The target is a bacterial polymerase nucleotidyl transferase domain-containing protein.

Target sequence: MADDAVIKRLKAMNHQLNKDFGVSKIGIFGSYARGNYDKDSDLDVLIEFDRPVNLFEFSRLKTFLTNQLGIQVDLVTPGALKPLIKDKILKSVSYI

Starting nanobody, numbered sequentially along the chain: EVQLVESGGGLVQAGGSLRLSCVASGIIVSDHTLAWYRQPPGNERDWVATIRPGNTQYADSVKGRFTVSRDNAKNTLYLQMNSLEPEDTATYYCWDLDDDIWGQGTLVTVSS

The predicted pose of the binder on its target:
Amino acid sequence: MADDAVIKRLKAMNHQLNKDFGVSKIGIFGSYARGNYDKDSDLDVLIEFDRPVNLFEFSRLKTFLTNQLGIQVDLVTPGALKPLIKDKILKSVSYI
Amino acid sequence: EVQLVESGGGLVQAGGSLRLSCVASGIIVSDHTLAWYRQPPGNERDWVATIRPGNTQYADSVKGRFTVSRDNAKNTLYLQMNSLEPEDTATYYCWDLDDDIWGQGTLVTVSS
Repeated sequence: MADDAVIKRLKAMNHQLNKDFGVSKIGIFGSYARGNYDKDSDLDVLIEFDRPVNLFEFSRLKTFLTNQLGIQVDLVTPGALKPLIKDKILKSVSYI
Repeated sequence: EVQLVESGGGLVQAGGSLRLSCVASGIIVSDHTLAWYRQPPGNERDWVATIRPGNTQYADSVKGRFTVSRDNAKNTLYLQMNSLEPEDTATYYCWDLDDDIWGQGTLVTVSS
């Protein structure tokens, strides 16, 4: 997983994601993070911002990541997670 | 040196079909993550589909109409495009994600 091409490409974008989109923290979770990647699985990305971000900017980031990584990206923030699911996700997330 | 050469683009009427080829050298296509992207006139390059060992994914806009495949004997990646729409008009590129190498592109024009 650490040497996965998608992961390596995502890591290389850390500075750009902060500068252009306000991203302060980024991690992956779900089936991709566990190495159980099937045909139709989205890349599940947990993301935190260092400034407020509206729905248009959030959607723009999702599209940008999908295009840069060649995989369908599902973005979530910790604040958008229901309490029960949040604990499960935070225990399994692999921060970049 | 890794090289990707696309071909098969052209003019096709809406509802028609076209198959694009991407011939690879310097890599073995079955061992690499390869993708198709397209750049509509005056727009940014958009993801179309990705094929990796054991996995293939498609953008929602092309699901059910486009199919990615490869021919290992010819070291070639294919994009079969069916039920083409004018919105599919673009320059199509293949991309080797592992090496970050792009082809030169092949133009597809879909007329109404």

Every structure and binding outcome here is a computational prediction, untested by experiment.

## Position 100

Is it true that changing the binder's aspartate 100 to serine would impair predicted recognition of the target? True, it would. The substitution removes a negative charge from CDR3, the third binding loop. Neither this variant nor the starting design docks convincingly, so no contact explains the decline.

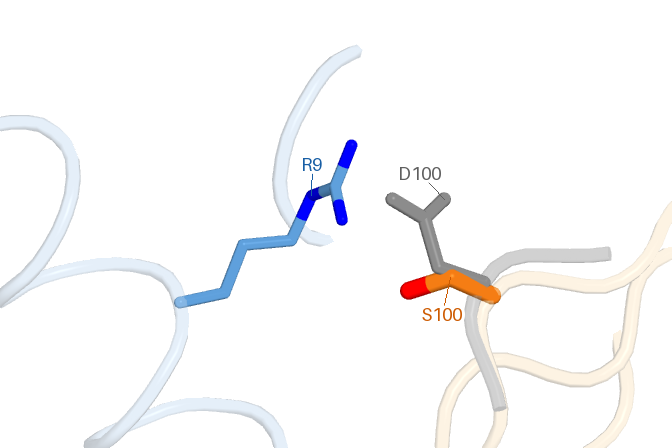
Aspartate 100 to serine beside Arg9, with the old side chain gray, the new one orange and target residues blue. Dashes in these pictures mark polar contacts in a single prediction; the description keeps to bonds found in a majority of the models.

## Positions 52, 56, 97 and 98

Does a variant with arginine 52 to proline, threonine 56 to glycine, leucine 97 to aspartate and aspartate 98 to glycine retain less predicted affinity than the parent sequence? Yes, it retains less. Proline restricts a backbone and glycine frees it, so CDR2 and CDR3 may both change shape, but there is still no reliable pose to interpret.

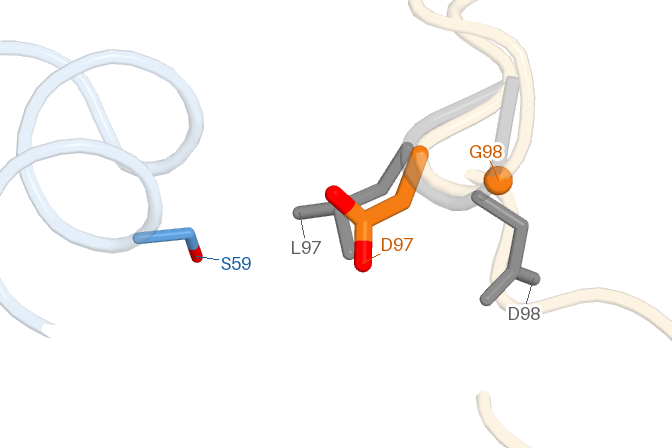
Leucine 97 to aspartate and aspartate 98 to glycine near target Ser59, with the old binder overlaid on the new pose.

## Positions 32, 33, 54 and 98

With histidine 32 to leucine, threonine 33 to isoleucine, glycine 54 to arginine and aspartate 98 to glutamate, is the nanobody predicted to bind more tightly? Yes, it is, and this variant becomes the parent sequence.

A well-defined pose appears, centered on a charged target loop. The binder's Arg54 forms salt bridges with target Asp38 and Asp40, packs against Asp40 and hydrogen-bonds to it through its own backbone. Between those acids sits target Lys39, which pairs with the binder's Glu98, packs against Ile33 and grazes Leu32. Complementary charges plausibly help fix the pose, though the four substitutions share the credit.

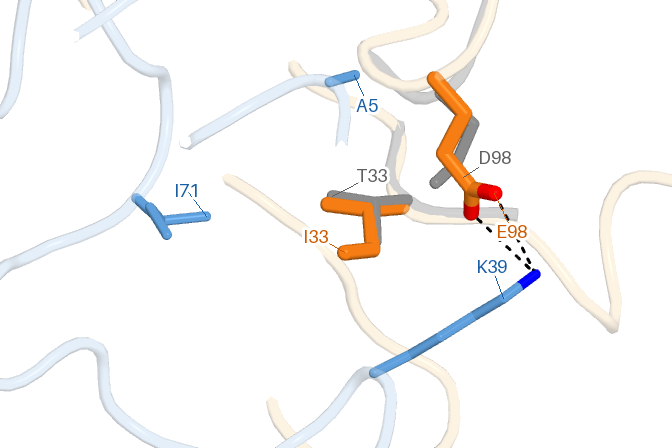
Aspartate 98 to glutamate and threonine 33 to isoleucine with target Ala5, Lys39 and Ile71, the old binder overlaid on the new pose.

## Positions 32, 53 and 97

In the model, do leucine 32 to isoleucine, proline 53 to serine and leucine 97 to isoleucine tighten or loosen the complex? They loosen it greatly, and the pose becomes uncertain. In the parent sequence, Pro53 rests on target Lys39 and Asp40, while Leu97 rests on Gly70 and donates or accepts a backbone hydrogen bond with Arg9. Losing proline's rigidity could matter, as could isoleucine's branching near the backbone.

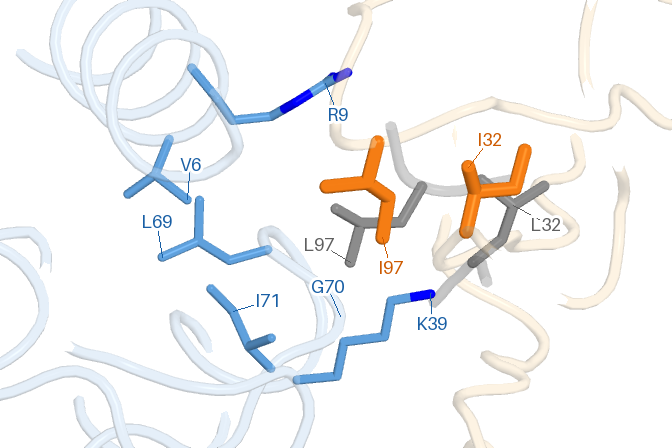
Leucines 97 and 32 to isoleucine, with target Arg9, Lys39 and Gly70.

## Positions 32, 33, 52 and 54

Leucine 32 to serine, isoleucine 33 to serine, arginine 52 to tyrosine and arginine 54 to aspartate would impair predicted recognition. True? Yes, severely, with no dependable pose remaining. The binder's Arg52 had hydrogen-bonded to the target backbone from Lys39 to Ser41. The serines also offer less surface to target Lys39, and an aspartate at 54 would probably be repelled by Asp38 and Asp40.

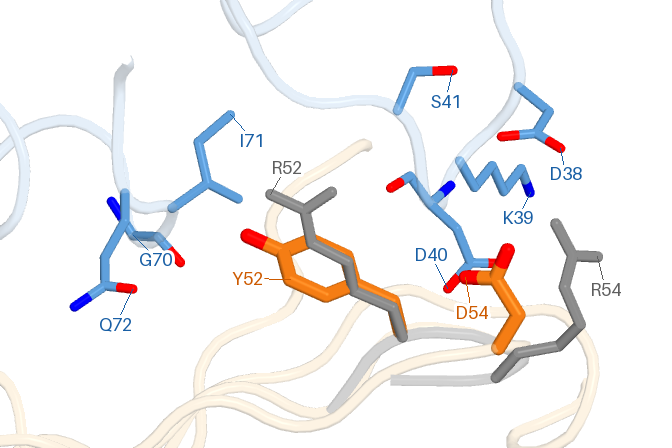
Arginine 52 to tyrosine and arginine 54 to aspartate, overlaid on the parent pose beside target Asp38 through Ser41.

## Positions 32, 57 and 97

Does combining leucine 32 to isoleucine, glutamine 57 to tyrosine and leucine 97 to valine leave less predicted affinity? Yes, far less, and docking becomes unreliable. The binder's Gln57 had packed against target Gln72, where a ring may fit poorly, and valine may be too short to cover Gly70 as Leu97 did. Neither effect is isolated.

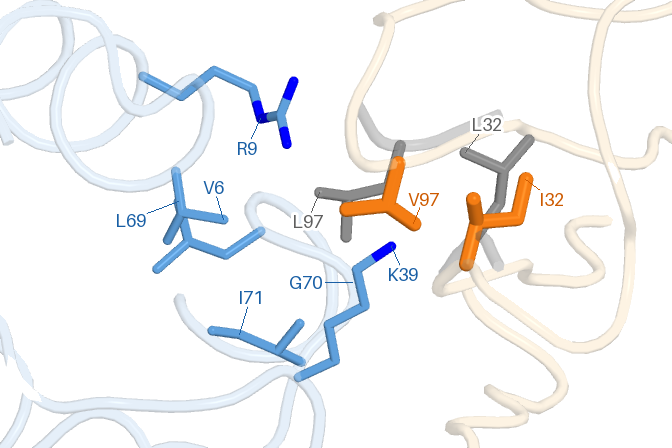
Leucine 97 to valine and leucine 32 to isoleucine, with target Arg9, Lys39 and Gly70.

## Position 33

Is the isoleucine 33 to valine variant expected to bind more tightly than the parent sequence? No; predicted binding is much weaker, and the model cannot settle on a pose. Valine is just one carbon smaller than the isoleucine that packs on target Lys39. This parent's hold on the target may be marginal enough for that small loss to matter.

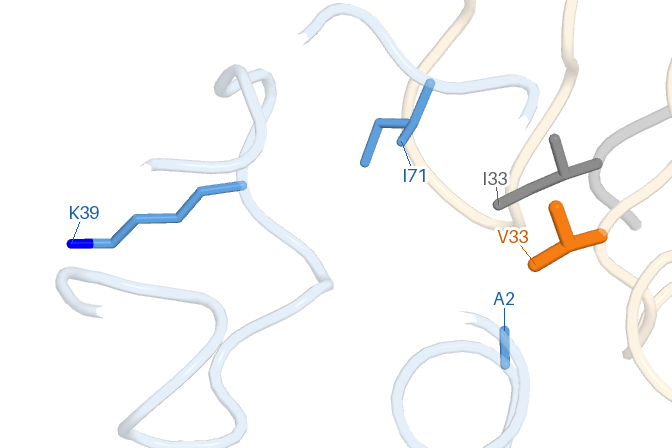
Isoleucine 33 to valine, with target Ala2, Lys39 and Ile71.

## Positions 50, 52, 97 and 100

Do threonine 50 to histidine, arginine 52 to serine, leucine 97 to glutamine and aspartate 100 to asparagine tighten or loosen the modelled complex? They loosen it sharply, leaving no trustworthy pose. The binder's Thr50 had hydrogen-bonded to the backbone of target Gly70, Leu97 had packed on that glycine, and Asp100 had only brushed Arg9. Disturbing both Gly70 contacts may contribute, and serine is probably too short to reach the target loop from position 52.

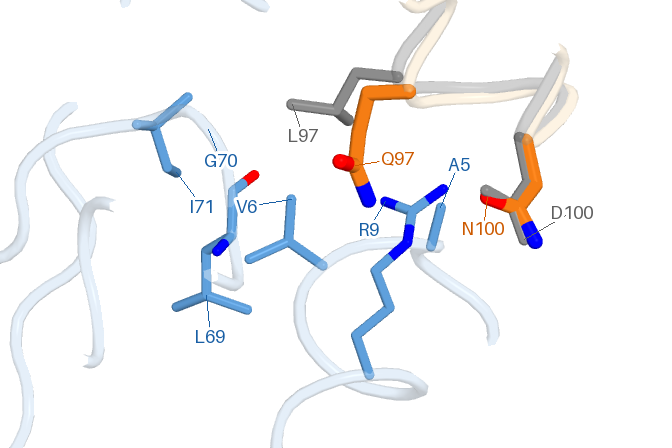
Leucine 97 to glutamine and aspartate 100 to asparagine, overlaid on the parent pose near target Arg9 and Gly70.

## Positions 32, 54 and 57

Is it true that leucine 32 to histidine, arginine 54 to aspartate and glutamine 57 to tyrosine would impair recognition in the model? True, and by a wide margin. The pose is no longer well defined. Reversing the charge that faces target Asp38 and Asp40 is a likely cause, although the binder's contacts with Lys39 and Gln72 are disturbed too.

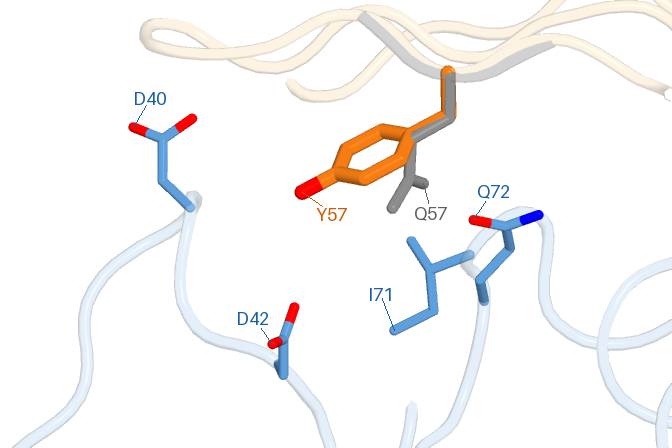
Glutamine 57 to tyrosine, overlaid on the parent pose near target Asp40, Asp42, Ile71 and Gln72.

## Position 98

Does the glutamate 98 to asparagine variant retain less predicted affinity than the parent sequence? Yes, much less, and it finds no convincing pose. The binder's Glu98 both packs against target Lys39 and forms a salt bridge with it. Asparagine is shorter and neutral, so this lone substitution suggests that charge, reach or both matter here.

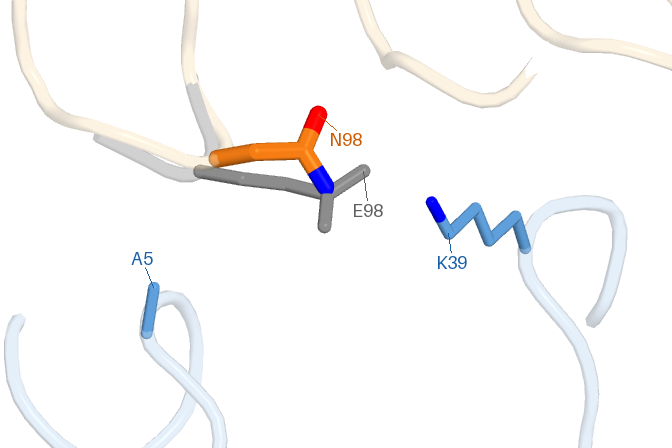
Glutamate 98 to asparagine, overlaid on the parent pose with target Ala5 and Lys39.

## Positions 53, 57, 95 and 97

Do proline 53 to tryptophan, glutamine 57 to proline, tryptophan 95 to glutamate and leucine 97 to tryptophan give tighter predicted binding? No; it is far weaker, with no clear docking arrangement. The binder's Trp95 had lain against target Arg9 and Leu69, providing a broad surface that glutamate lacks. The new tryptophans may also crowd Lys39 and Gly70.

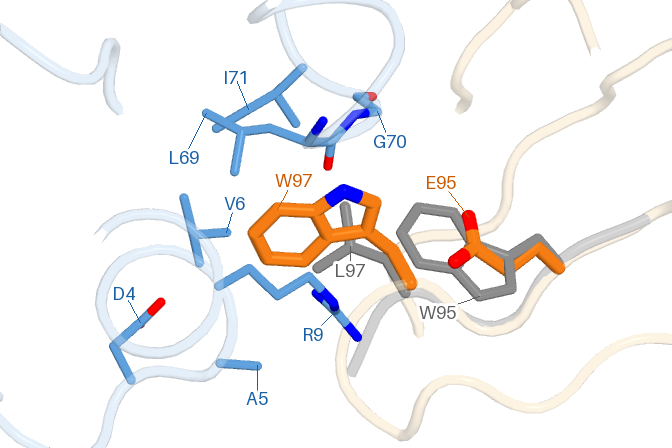
Leucine 97 to tryptophan and tryptophan 95 to glutamate, overlaid on the parent pose near target Arg9, Leu69 and Gly70.

## Positions 33, 53 and 54

In the model, do isoleucine 33 to tyrosine, proline 53 to glutamine and arginine 54 to asparagine tighten or loosen the complex? They loosen it.

The binder shifts. Its Tyr33 leaves target Lys39 to pack on Val6 and hydrogen-bond to the backbone of Leu69 and Gly70, while Gln53 lies against the target's Tyr37. Asn54 makes no lasting contact, so the salt bridges to target Asp38 and Asp40 disappear. The new contacts apparently cannot make up for the weakened grip on that loop.

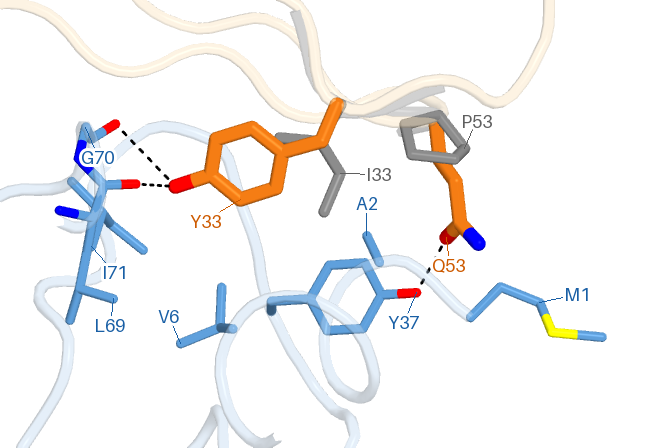
Isoleucine 33 to tyrosine and proline 53 to glutamine with target Val6, Tyr37, Leu69 and Gly70, the old binder overlaid on the new pose.

## Position 52

Arginine 52 to lysine would impair predicted recognition. True? Not true; recognition would improve greatly, and this becomes the parent sequence.

The binder's Lys52 keeps the positive charge, the packing on target Asp40 and Ile71, and the hydrogen bond to the Ser41 backbone. It gives up arginine's bonds to the backbone of Lys39 and Asp40, so the contacts alone do not explain the gain. Its smaller tip may simply fit this space better.

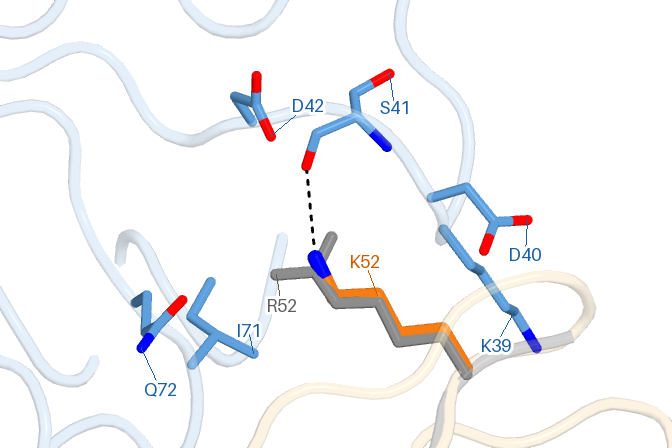
Arginine 52 to lysine, with target Lys39, Asp40, Ser41 and Ile71.

## Position 99

Does the aspartate 99 to asparagine variant retain less predicted affinity? No, it retains about the same, and the parent sequence stays. Neither side chain touches the target consistently, which probably makes this charge dispensable. Nearby, the binder's Glu98 gains packing on target Ala2 while Leu97 loses it on Val6.

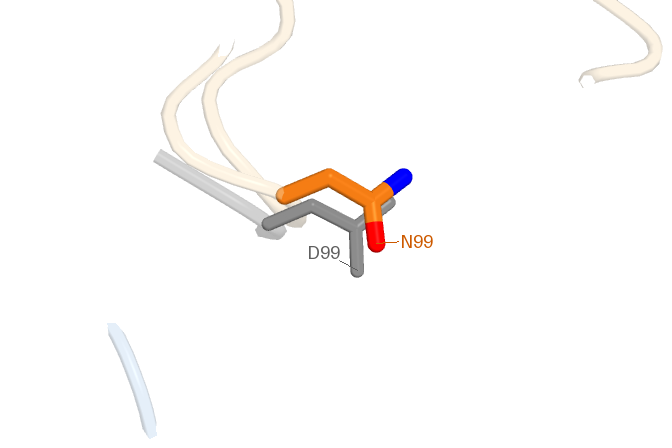
Aspartate 99 to asparagine, with no target residue close enough to draw.

## Positions 29, 30 and 55

With valine 29 to isoleucine, serine 30 to lysine and asparagine 55 to arginine, is the nanobody predicted to bind more tightly? Yes, it is, and all three are carried forward.

The binder's Asn55 already hydrogen-bonded to target Asp40. Arg55 also bonds to that residue, packs against it and adds a salt bridge with Asp42, engaging another of the loop's acids. Positions 29 and 30 make no persistent contact before or after, so Arg55 is the likeliest contributor, though it is never tested alone.

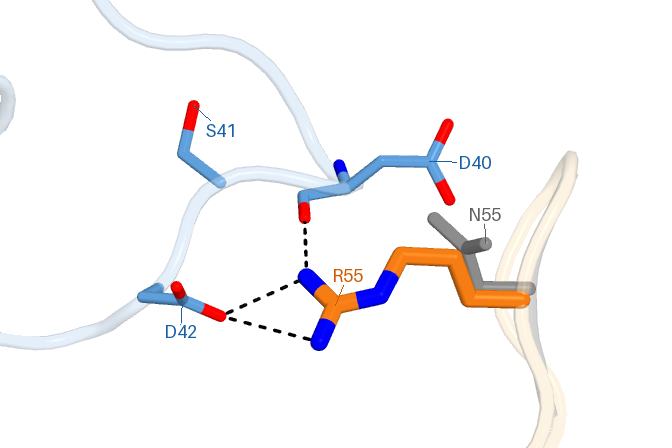
Asparagine 55 to arginine, with target Asp40, Ser41 and Asp42.

## Positions 33, 54 and 97

Do isoleucine 33 to valine, arginine 54 to tyrosine and leucine 97 to tyrosine tighten or loosen the modelled complex? They loosen it drastically, and the pose is lost. Tyrosine cannot replace Arg54's salt bridges to target Asp38 and Asp40. The other substitutions may compound this by trimming the packing on target Lys39 and adding bulk beside Gly70.

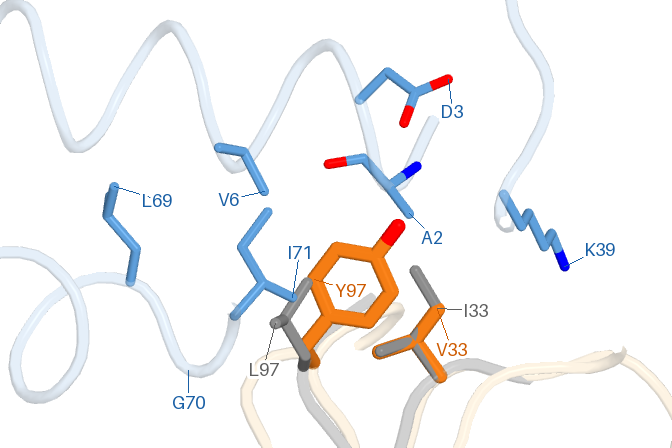
Leucine 97 to tyrosine and isoleucine 33 to valine, overlaid on the parent pose near target Val6, Lys39 and Gly70.

## Positions 31, 33, 53 and 98

Is it true that aspartate 31 to glutamate, isoleucine 33 to valine, proline 53 to valine and glutamate 98 to arginine would impair predicted recognition? True, it would.

The pose survives. The binder's Glu31 keeps the backbone hydrogen bond to target Lys39, and both valines pack on that lysine, so this parent can dock with Val33. Arg98, however, only skims target Ala5, giving up glutamate's salt bridge to Lys39 and its packing on Ala2. That charge reversal is the most plausible cost.

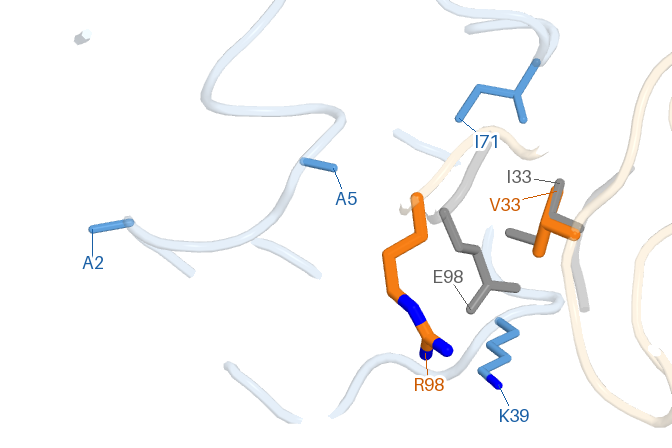
Glutamate 98 to arginine and isoleucine 33 to valine, with target Ala2, Ala5 and Lys39.

## Positions 31, 52 and 98

Does a variant with aspartate 31 to asparagine, lysine 52 to arginine and glutamate 98 to aspartate retain less predicted affinity than the parent sequence? Yes, far less.

The binder's Asn31 keeps its backbone bond to target Lys39. The shorter Asp98 preserves the salt bridge but no longer packs on Lys39 or Ala2. Arg52 regains a bond to the Lys39 backbone, yet binder Trp47, Arg55 and Gln57 each lose a contact, with target Gly70, Asp40 and Gln72 respectively. The result fits the earlier preference for lysine at 52, without isolating it.

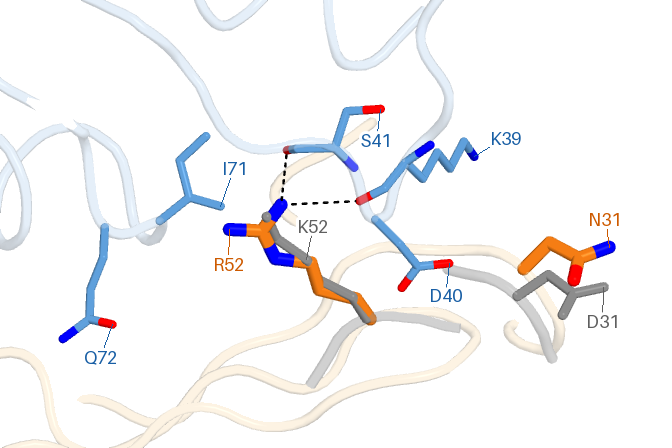
Lysine 52 to arginine and aspartate 31 to asparagine, with target Lys39, Asp40, Ser41 and Ile71.

## The resulting design

The best design carries Ile29, Lys30, Leu32, Ile33, Lys52, Arg54, Arg55 and Glu98. It docks confidently and is predicted to bind far better than the starting nanobody.

Its sequence: EVQLVESGGGLVQAGGSLRLSCVASGIIIKDLILAWYRQPPGNERDWVATIKPRRTQYADSVKGRFTVSRDNAKNTLYLQMNSLEPEDTATYYCWDLEDDIWGQGTLVTVSS

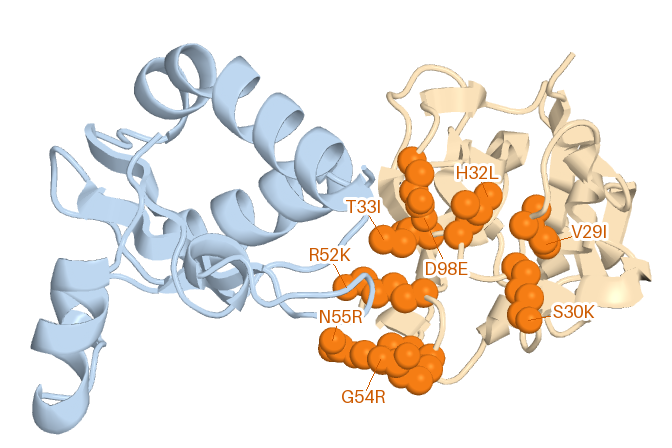
The whole complex, with the target pale blue, the binder pale orange and side chains that differ from the start as orange spheres.

## What this target wants

The predictions favor a binder that matches the charges of the target loop from Asp38 to Asp42. In CDR2, that means arginine at 54 for Asp38 and Asp40, probably arginine at 55 for Asp42, and lysine rather than arginine at 52. Target Lys39 is best served by a long acidic side chain, Glu98, with nonpolar packing from Ile33 and Pro53.

A second patch lies around target Arg9 and the stretch from Thr66 to Gln72. The binder's Trp95 and Leu97 supply hydrophobic surface, Thr50 and Gln57 bond to the target backbone, and Asp100 pairs with Arg9. Framework residues Tyr37, Arg45 and Trp47 meet target Asn67. Support for individual side chains here is less direct, since they were changed in groups, before a pose existed, or not at all.

The models argue against removing or reversing the charges at binder positions 54 and 98, shrinking Ile33, or replacing Leu97, while position 99 tolerates losing its charge. Near the charged loop, even a conservative substitution can move predicted binding a long way, and extra hydrogen bonds do not guarantee a better fit.